Minibinder substitutions against a Leptospira receiver domain

The target was a response regulator receiver domain protein from Leptospira.

Target sequence: MKNQMRILLVEDELLTAMLIERELKKAGFIIFEHVTTGEKALTSADRNPPDLVLMDIMLAGGLDGIETASRLRSRVDVPIIFITGYTDLSIRARAEKISPLAYLVKPIEMNNLKAIIASCSS

Starting binder sequence: STQEERDAATKRIMERNVGELTDDEVIYLYKKVVDDRDEQMRDPKTRRGFIILAKVVEKKYKKVMRRLGKLN

Modelled complex:
């Protein structure tokens, strides 16, 4: 049920997070929680397990998004979509080892993101 | 390019995106700017971009609040 999917957004850039939330809302998807650090993402997931995580790779704080995703997977079985402003192949190779549902480069093609999320809810 | 040029480009992009927001979205974003300020300023990775964003959002927020009759 697409309106019941719990999406956790992990994004340290506040405007970016709001723009993602705004676009997803147009498609009927709600970010149930937005956090700005990997540490907060781990805490949020423990308290309120998400159905899907949208993860920025370059996070503020002590954990980047790839390390955060690795730690999330050790705690919960959750699909992860990486979102990043970087196209560095070594970073992409690291991210792909997490087996993400998708790897999307900013600026996000929102029709693509929406389609990926919809495939999770069916 | 210099850091000043990169900051100016960032500001222009933020101004465009913030300018497209509804009044309710601007108010919401302003609250996030206020609530997350200490965290955003603490970390060097987010501090520079946050300073630019805060200025852009505060300017837009003041315009919105004047229009709504909630500021002088």
């Amino acid at each position: 049920m697409k309106n019941q999917m719990r999406i956790l957004l992990v994004e340290d850039e506040l405007l970016t997070a709001m723009l993602i939330e705004r676009e997803l809302k147009k498609a009927g998807f709600i970010i149930f929680e937005h956090v700005t650090t990997g540490e907060k993402a781990l805490t949020s997931a423990d308290r309120n397990p998400p159905d899907l995580v949208l993860m920025d790779i370059m996070l503020a704080g002590g954990l980047d998004g790839i390390e955060t995703a690795s730690r999330l997977r050790s705690r919960v079985d959750v699909p992860i979509i990486f979102i990043t402003g970087y196209t560095d192949l070594s970073i992409r190779a690291r991210a792909e080892k997490i087996s993400p549902l998708a790897y999307l480069v900013k600026p996000i093609e929102m029709n693509n993101l929406k389609a990926i999320i919809a495939s999770c809810s069916s | 390019s210099t850091q000043e040029e990169r900051d100016a480009a960032t500001k222009r992009i933020m101004e465009r995106n913030v300018g497209e927001l509804t009044d309710d979205e601007v108010i919401y974003l302003y609250k996030k700017v206020v609530d997350d300020r200490d965290e955003q300023m603490r970390d060097p990775k987010t501090r520079r971009g946050f300073i630019i964003l805060a200025k852009v959002v505060e300017k837009k927020y003041k315009k919105v609040m004047r229009r709504l009759g909630k500021l002088n």

All structures and binding outcomes here were computed predictions, and none was measured experimentally.

The first mutant, Tyr28Lys, replaced a ring in binder helix 2 that lay against target Met18. Predicted binding was essentially unchanged, and the starting design remained the parent sequence. The lysine kept the Met18 contact and formed a salt bridge with target Glu21, which perhaps only made up for the lost ring.

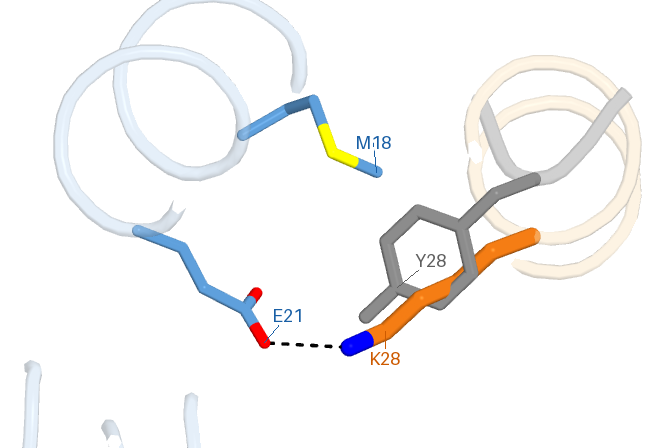
Tyr28Lys beside target Met18 and Glu21, with the old side chain gray, the new one orange and target residues blue. Here and below, any dashes link polar atoms that lie close in one sampled model; the discussion ignores those that don't recur across predictions.

Gln40Asn shortened a helix 2 side chain that hydrogen-bonded to the backbone of target Asp12 and touched Leu14. The modelled interaction became far weaker, and the binder could not be placed reliably. With one methylene fewer, the amide probably could not reach that backbone.

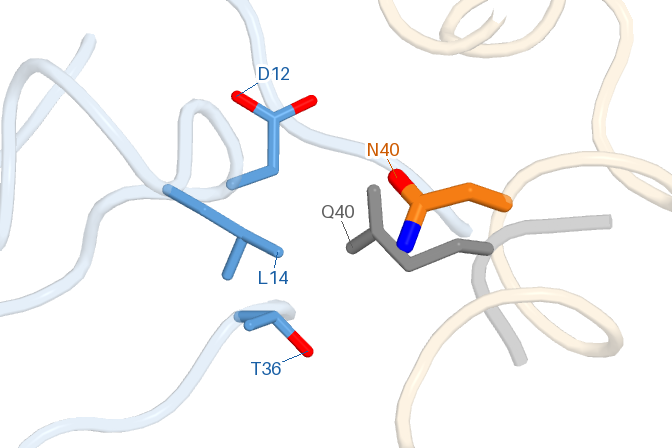
Gln40Asn with target Asp12, Leu14 and Thr36.

In binder helix 3, Lys45Phe changed a residue that only grazed target Leu59 and Ala60. The substitution was predicted to impair binding severely, leaving no dependable model of the complex. Those faint contacts did not explain so large a loss, though the lysine's charge may have mattered.

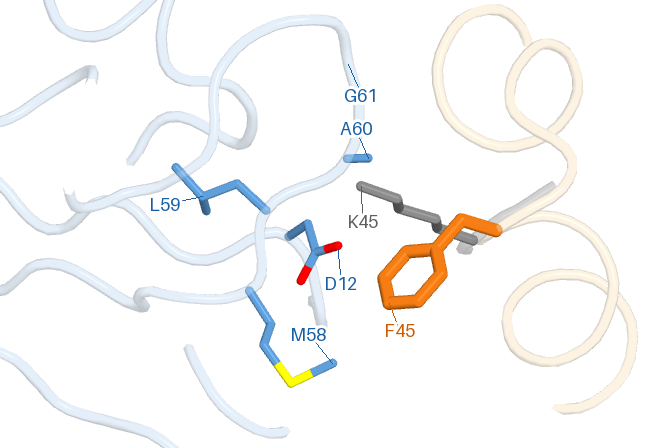
Lys45Phe with target Asp12 and the loop from Met58 to Gly61.

Glu25Asn removed a helix 2 carboxylate from a side chain that rested on target Met18 and Arg22 and formed a salt bridge with the latter. Predicted binding fell sharply, and the binder's position became uncertain. A shorter, neutral residue presumably lost both the reach and the attraction to the arginine.

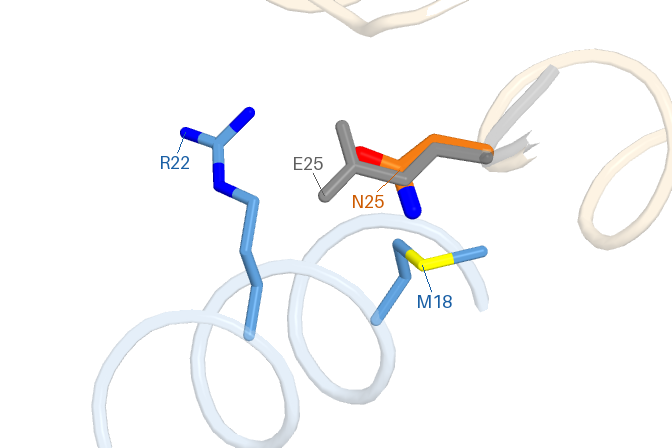
Glu25Asn with target Met18 and Arg22.

Leu21Val altered the loop before binder helix 2, where leucine also contacted target Met18 and Arg22. This mutant had a much weaker modelled interaction and no trustworthy bound arrangement. Valine was likely too short to cover that patch.

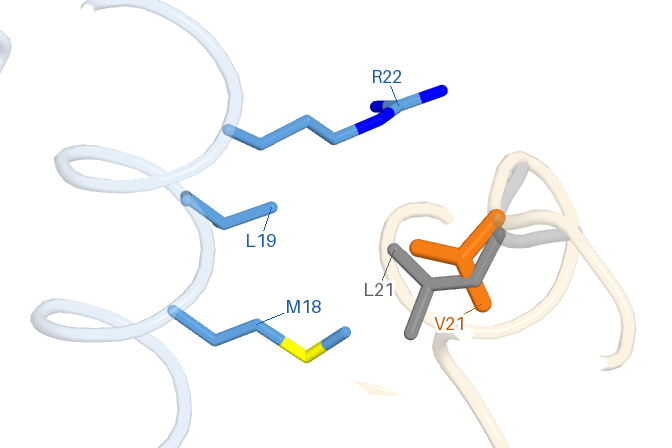
Leu21Val, overlaid on the parent's pose, with target Met18, Leu19 and Arg22.

Thr46Lys put a long, charged side chain in binder helix 3, where threonine sat against target Asp12. It was predicted to impair binding. The lysine merely brushed target Asp12 and Ala60, and binder Asp43 lost its hydrogen bond to the backbone of target Gly61, suggesting that the extra length disturbed the local fit.

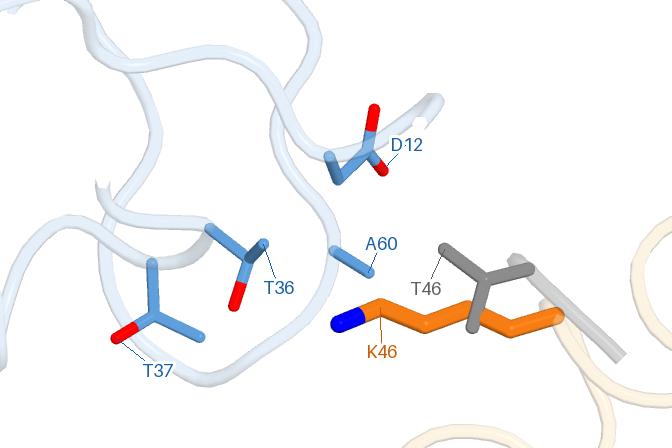
Thr46Lys with target Asp12, Thr36, Thr37 and Ala60.

Tyr28Arg again replaced the binder tyrosine lying on target Met18. The modelled interaction got stronger, and this mutant became the parent sequence. Arginine retained the Met18 contact and formed a salt bridge with target Glu21. Lysine had done the same without benefit, so the contacts alone did not explain the gain; the broad, flat guanidinium group may have been a better substitute for the ring.

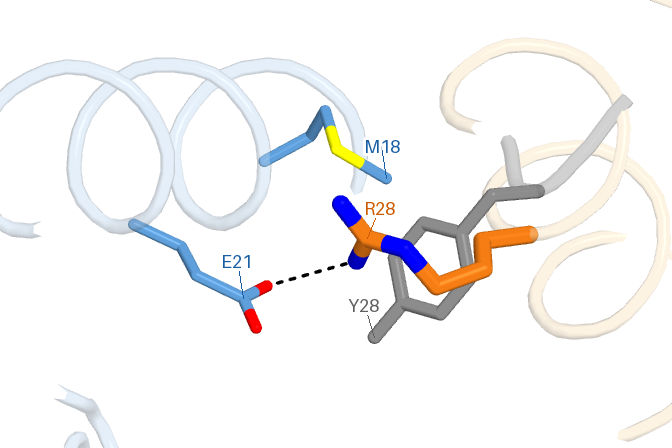
Tyr28Arg with target Met18 and Glu21.

Arg28Met exchanged that arginine, with its contacts to target Met18 and Glu21, for an uncharged chain. A large drop in predicted binding followed. Methionine still touched Met18, but the salt bridge disappeared, and binder Glu25 and Lys45 lost contact with target Met18 and Ala60, respectively. A flexible hydrophobic chain alone appeared insufficient here.

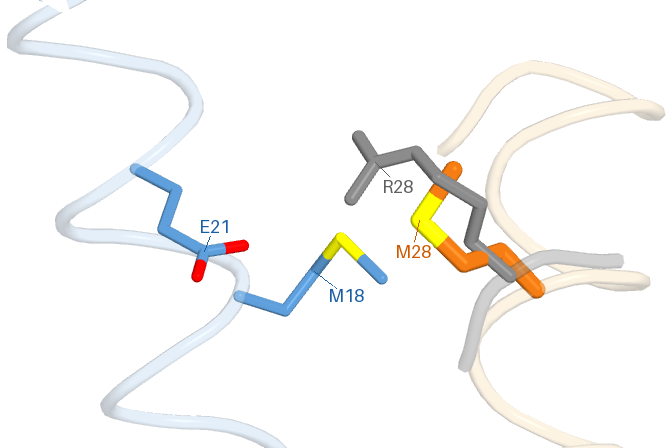
Arg28Met with target Met18 and Glu21.

Thr46Tyr placed an aromatic ring where the binder's threonine met target Asp12. The modelled interaction weakened greatly. Tyrosine lay on target Leu59 and Ala60 instead, while binder Lys45 came away from Ala60 and binder Phe50 from target Leu14. As with lysine, a larger residue at this position seemed to unsettle its neighbours.

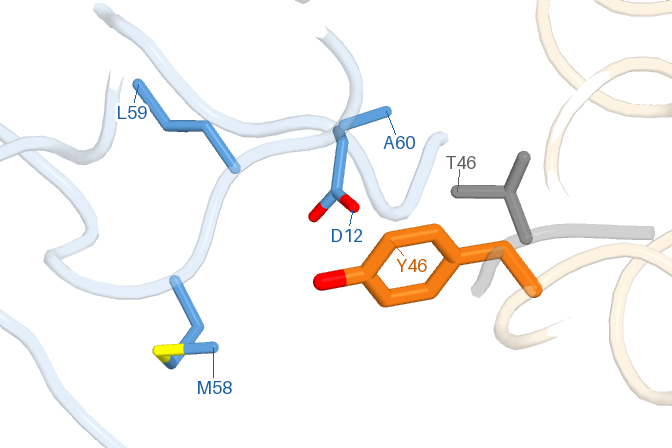
Thr46Tyr with target Asp12, Met58, Leu59 and Ala60.

Leu21Phe enlarged the binder loop residue touching target Met18 and Arg22. It was predicted to improve binding and joined Arg28 in the parent sequence. The ring spanned target Leu15, Met18, Leu19 and Arg22. Binder Asn17 also gained contact with target Leu15, although binder Val18 and Leu29 lost theirs. Fuller coverage of this largely hydrophobic helix face probably outweighed those losses.

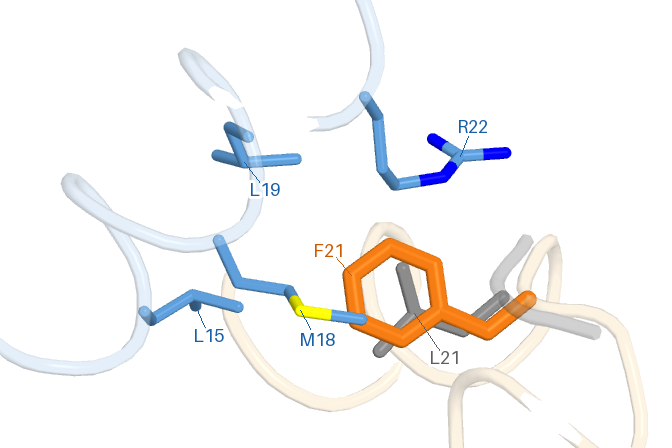
Leu21Phe with target Leu15, Met18, Leu19 and Arg22.

Gln40Asn was then made in the new parent sequence, where glutamine still bonded to the backbone of target Asp12 and touched Leu14. Predicted binding was again much weaker. Asparagine scarcely reached Asp12, and binder Asp43, Thr46 and Phe50 lost their respective contacts with target Ala60, Asp12 and Leu14. Glutamine's length apparently helped seat this whole region.

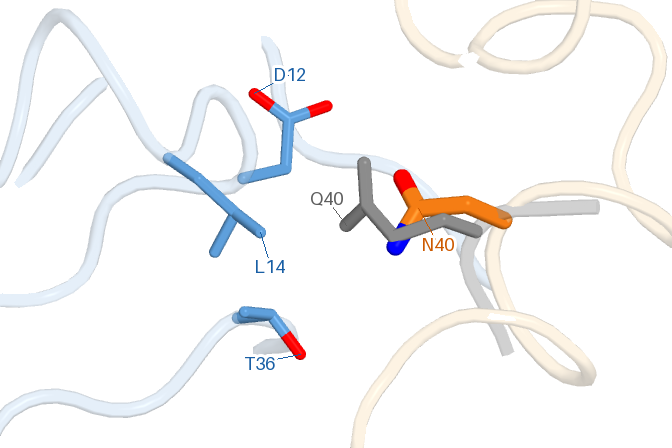
Gln40Asn with target Asp12, Leu14 and Thr36.

Phe21Trp introduced a still bigger ring at the binder position covering target Leu15, Met18, Leu19 and Arg22. This was predicted to impair binding greatly. Tryptophan touched the same residues, and only the contact between binder Asn17 and target Leu15 was lost. That hardly accounted for the size of the effect, but the indole may have been too bulky to sit well.

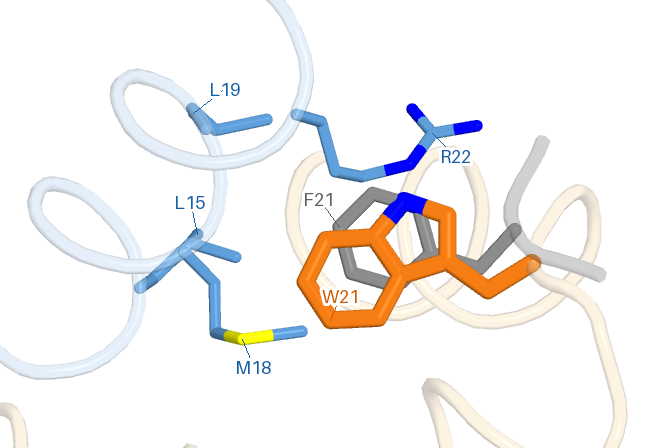
Phe21Trp with target Leu15, Met18, Leu19 and Arg22.

Asp43Tyr changed the loop after binder helix 2, where aspartate touched target Ala60 and hydrogen-bonded to the backbone of Gly61. The modelled interaction strengthened, so the substitution was carried into the parent sequence. Tyrosine gave up the hydrogen bond and lay against both residues. Binder Asp36 took over from binder Glu39 in hydrogen-bonding to target Thr36, also packing against it and gaining a salt bridge with target Lys40. The benefit could have come from the ring covering small loop residues, from this polar rearrangement, or from both.

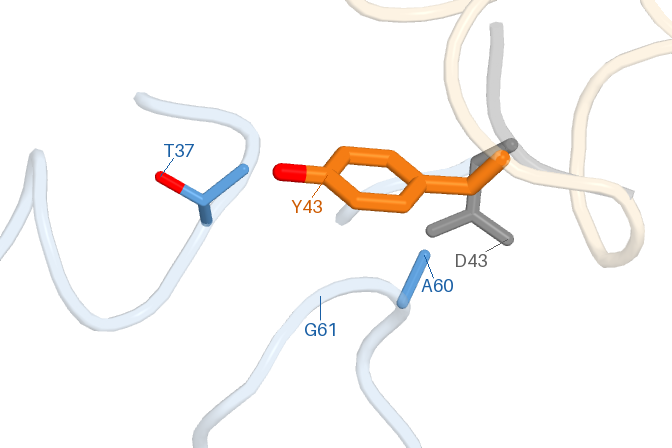
Asp43Tyr with target Thr37, Ala60 and Gly61.

Lys45Val replaced a binder lysine that by now formed a salt bridge with target Asp12, hydrogen-bonded to the backbone of target Met58, and lay along Met58 and Ala60. Binding was predicted to suffer badly, and no reliable docking emerged. A short, nonpolar valine could make neither polar interaction, which likely explained the loss.

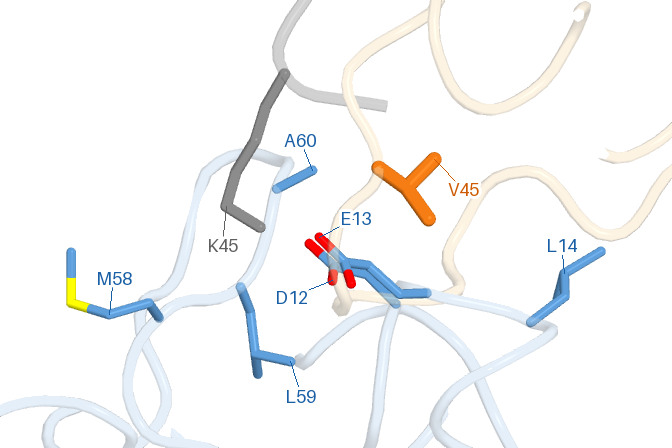
Lys45Val, overlaid on the parent's pose, with target Asp12 to Leu14 and Met58 to Ala60.

Lys45Met kept a long side chain but removed the amine that engaged target Asp12 and the Met58 backbone. Here too the modelled interaction was far weaker and the binder's placement doubtful. Length without the charged tip was seemingly not enough.

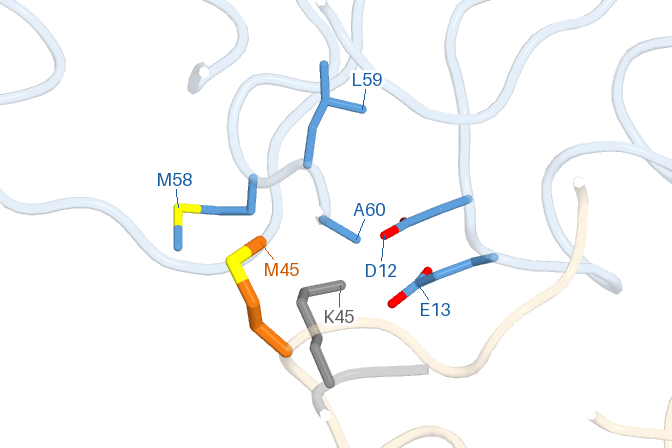
Lys45Met with target Asp12, Glu13, Met58, Leu59 and Ala60.

Leu53Phe enlarged a residue in binder helix 3 that rested on target Leu15. It was predicted to impair binding severely and was not kept. No credible complex was available to show why, although the rigid ring may have crowded the interface.

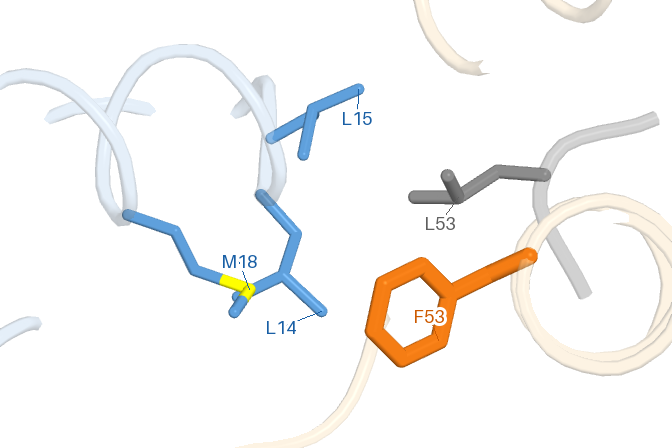
Leu53Phe with target Leu14, Leu15 and Met18.

The best design was Leu21Phe/Tyr28Arg/Asp43Tyr, with a confidently modelled interface and far stronger predicted binding than the start.

Final binder sequence: STQEERDAATKRIMERNVGEFTDDEVIRLYKKVVDDRDEQMRYPKTRRGFIILAKVVEKKYKKVMRRLGKLN

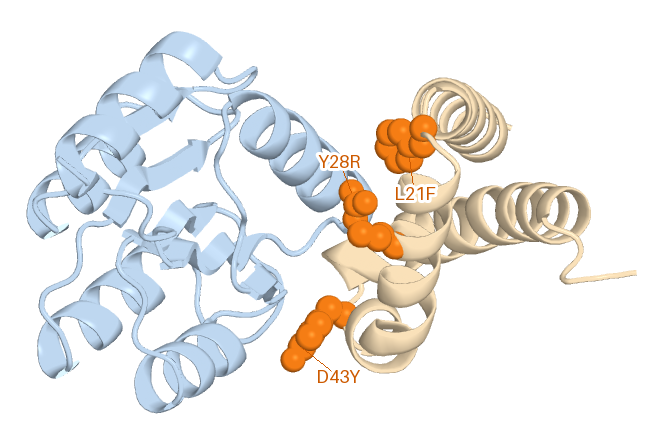
The final complex, with the target pale blue, the binder pale orange and the Leu21Phe/Tyr28Arg/Asp43Tyr side chains as orange spheres.

Overall, the predictions favored hydrophobic cover for target Leu14, Leu15, Met18 and Leu19, supplied largely by binder Met14, Phe21, Leu29, Phe50 and Leu53. Size mattered: phenylalanine suited position 21 better than leucine, and far better than valine or tryptophan. Tyrosine was preferred to aspartate at binder position 43, over target Ala60 and Gly61.

Around that patch, the predictions favored polar side chains with the reach and charge to match their partners: binder Glu25 for target Arg22, binder Gln40 for the backbone of target Asp12, and binder Lys45 for target Asp12 and the Met58 backbone. Arginine did best at binder position 28, although in the final model it sat on target Met18 near the like-charged target Lys25, and binder Lys32 held the salt bridge to target Glu21. The changes to avoid, by these predictions, were asparagine at binder position 25 or 40, methionine at 28, a nonpolar residue at 45, and added bulk at 46 or 53.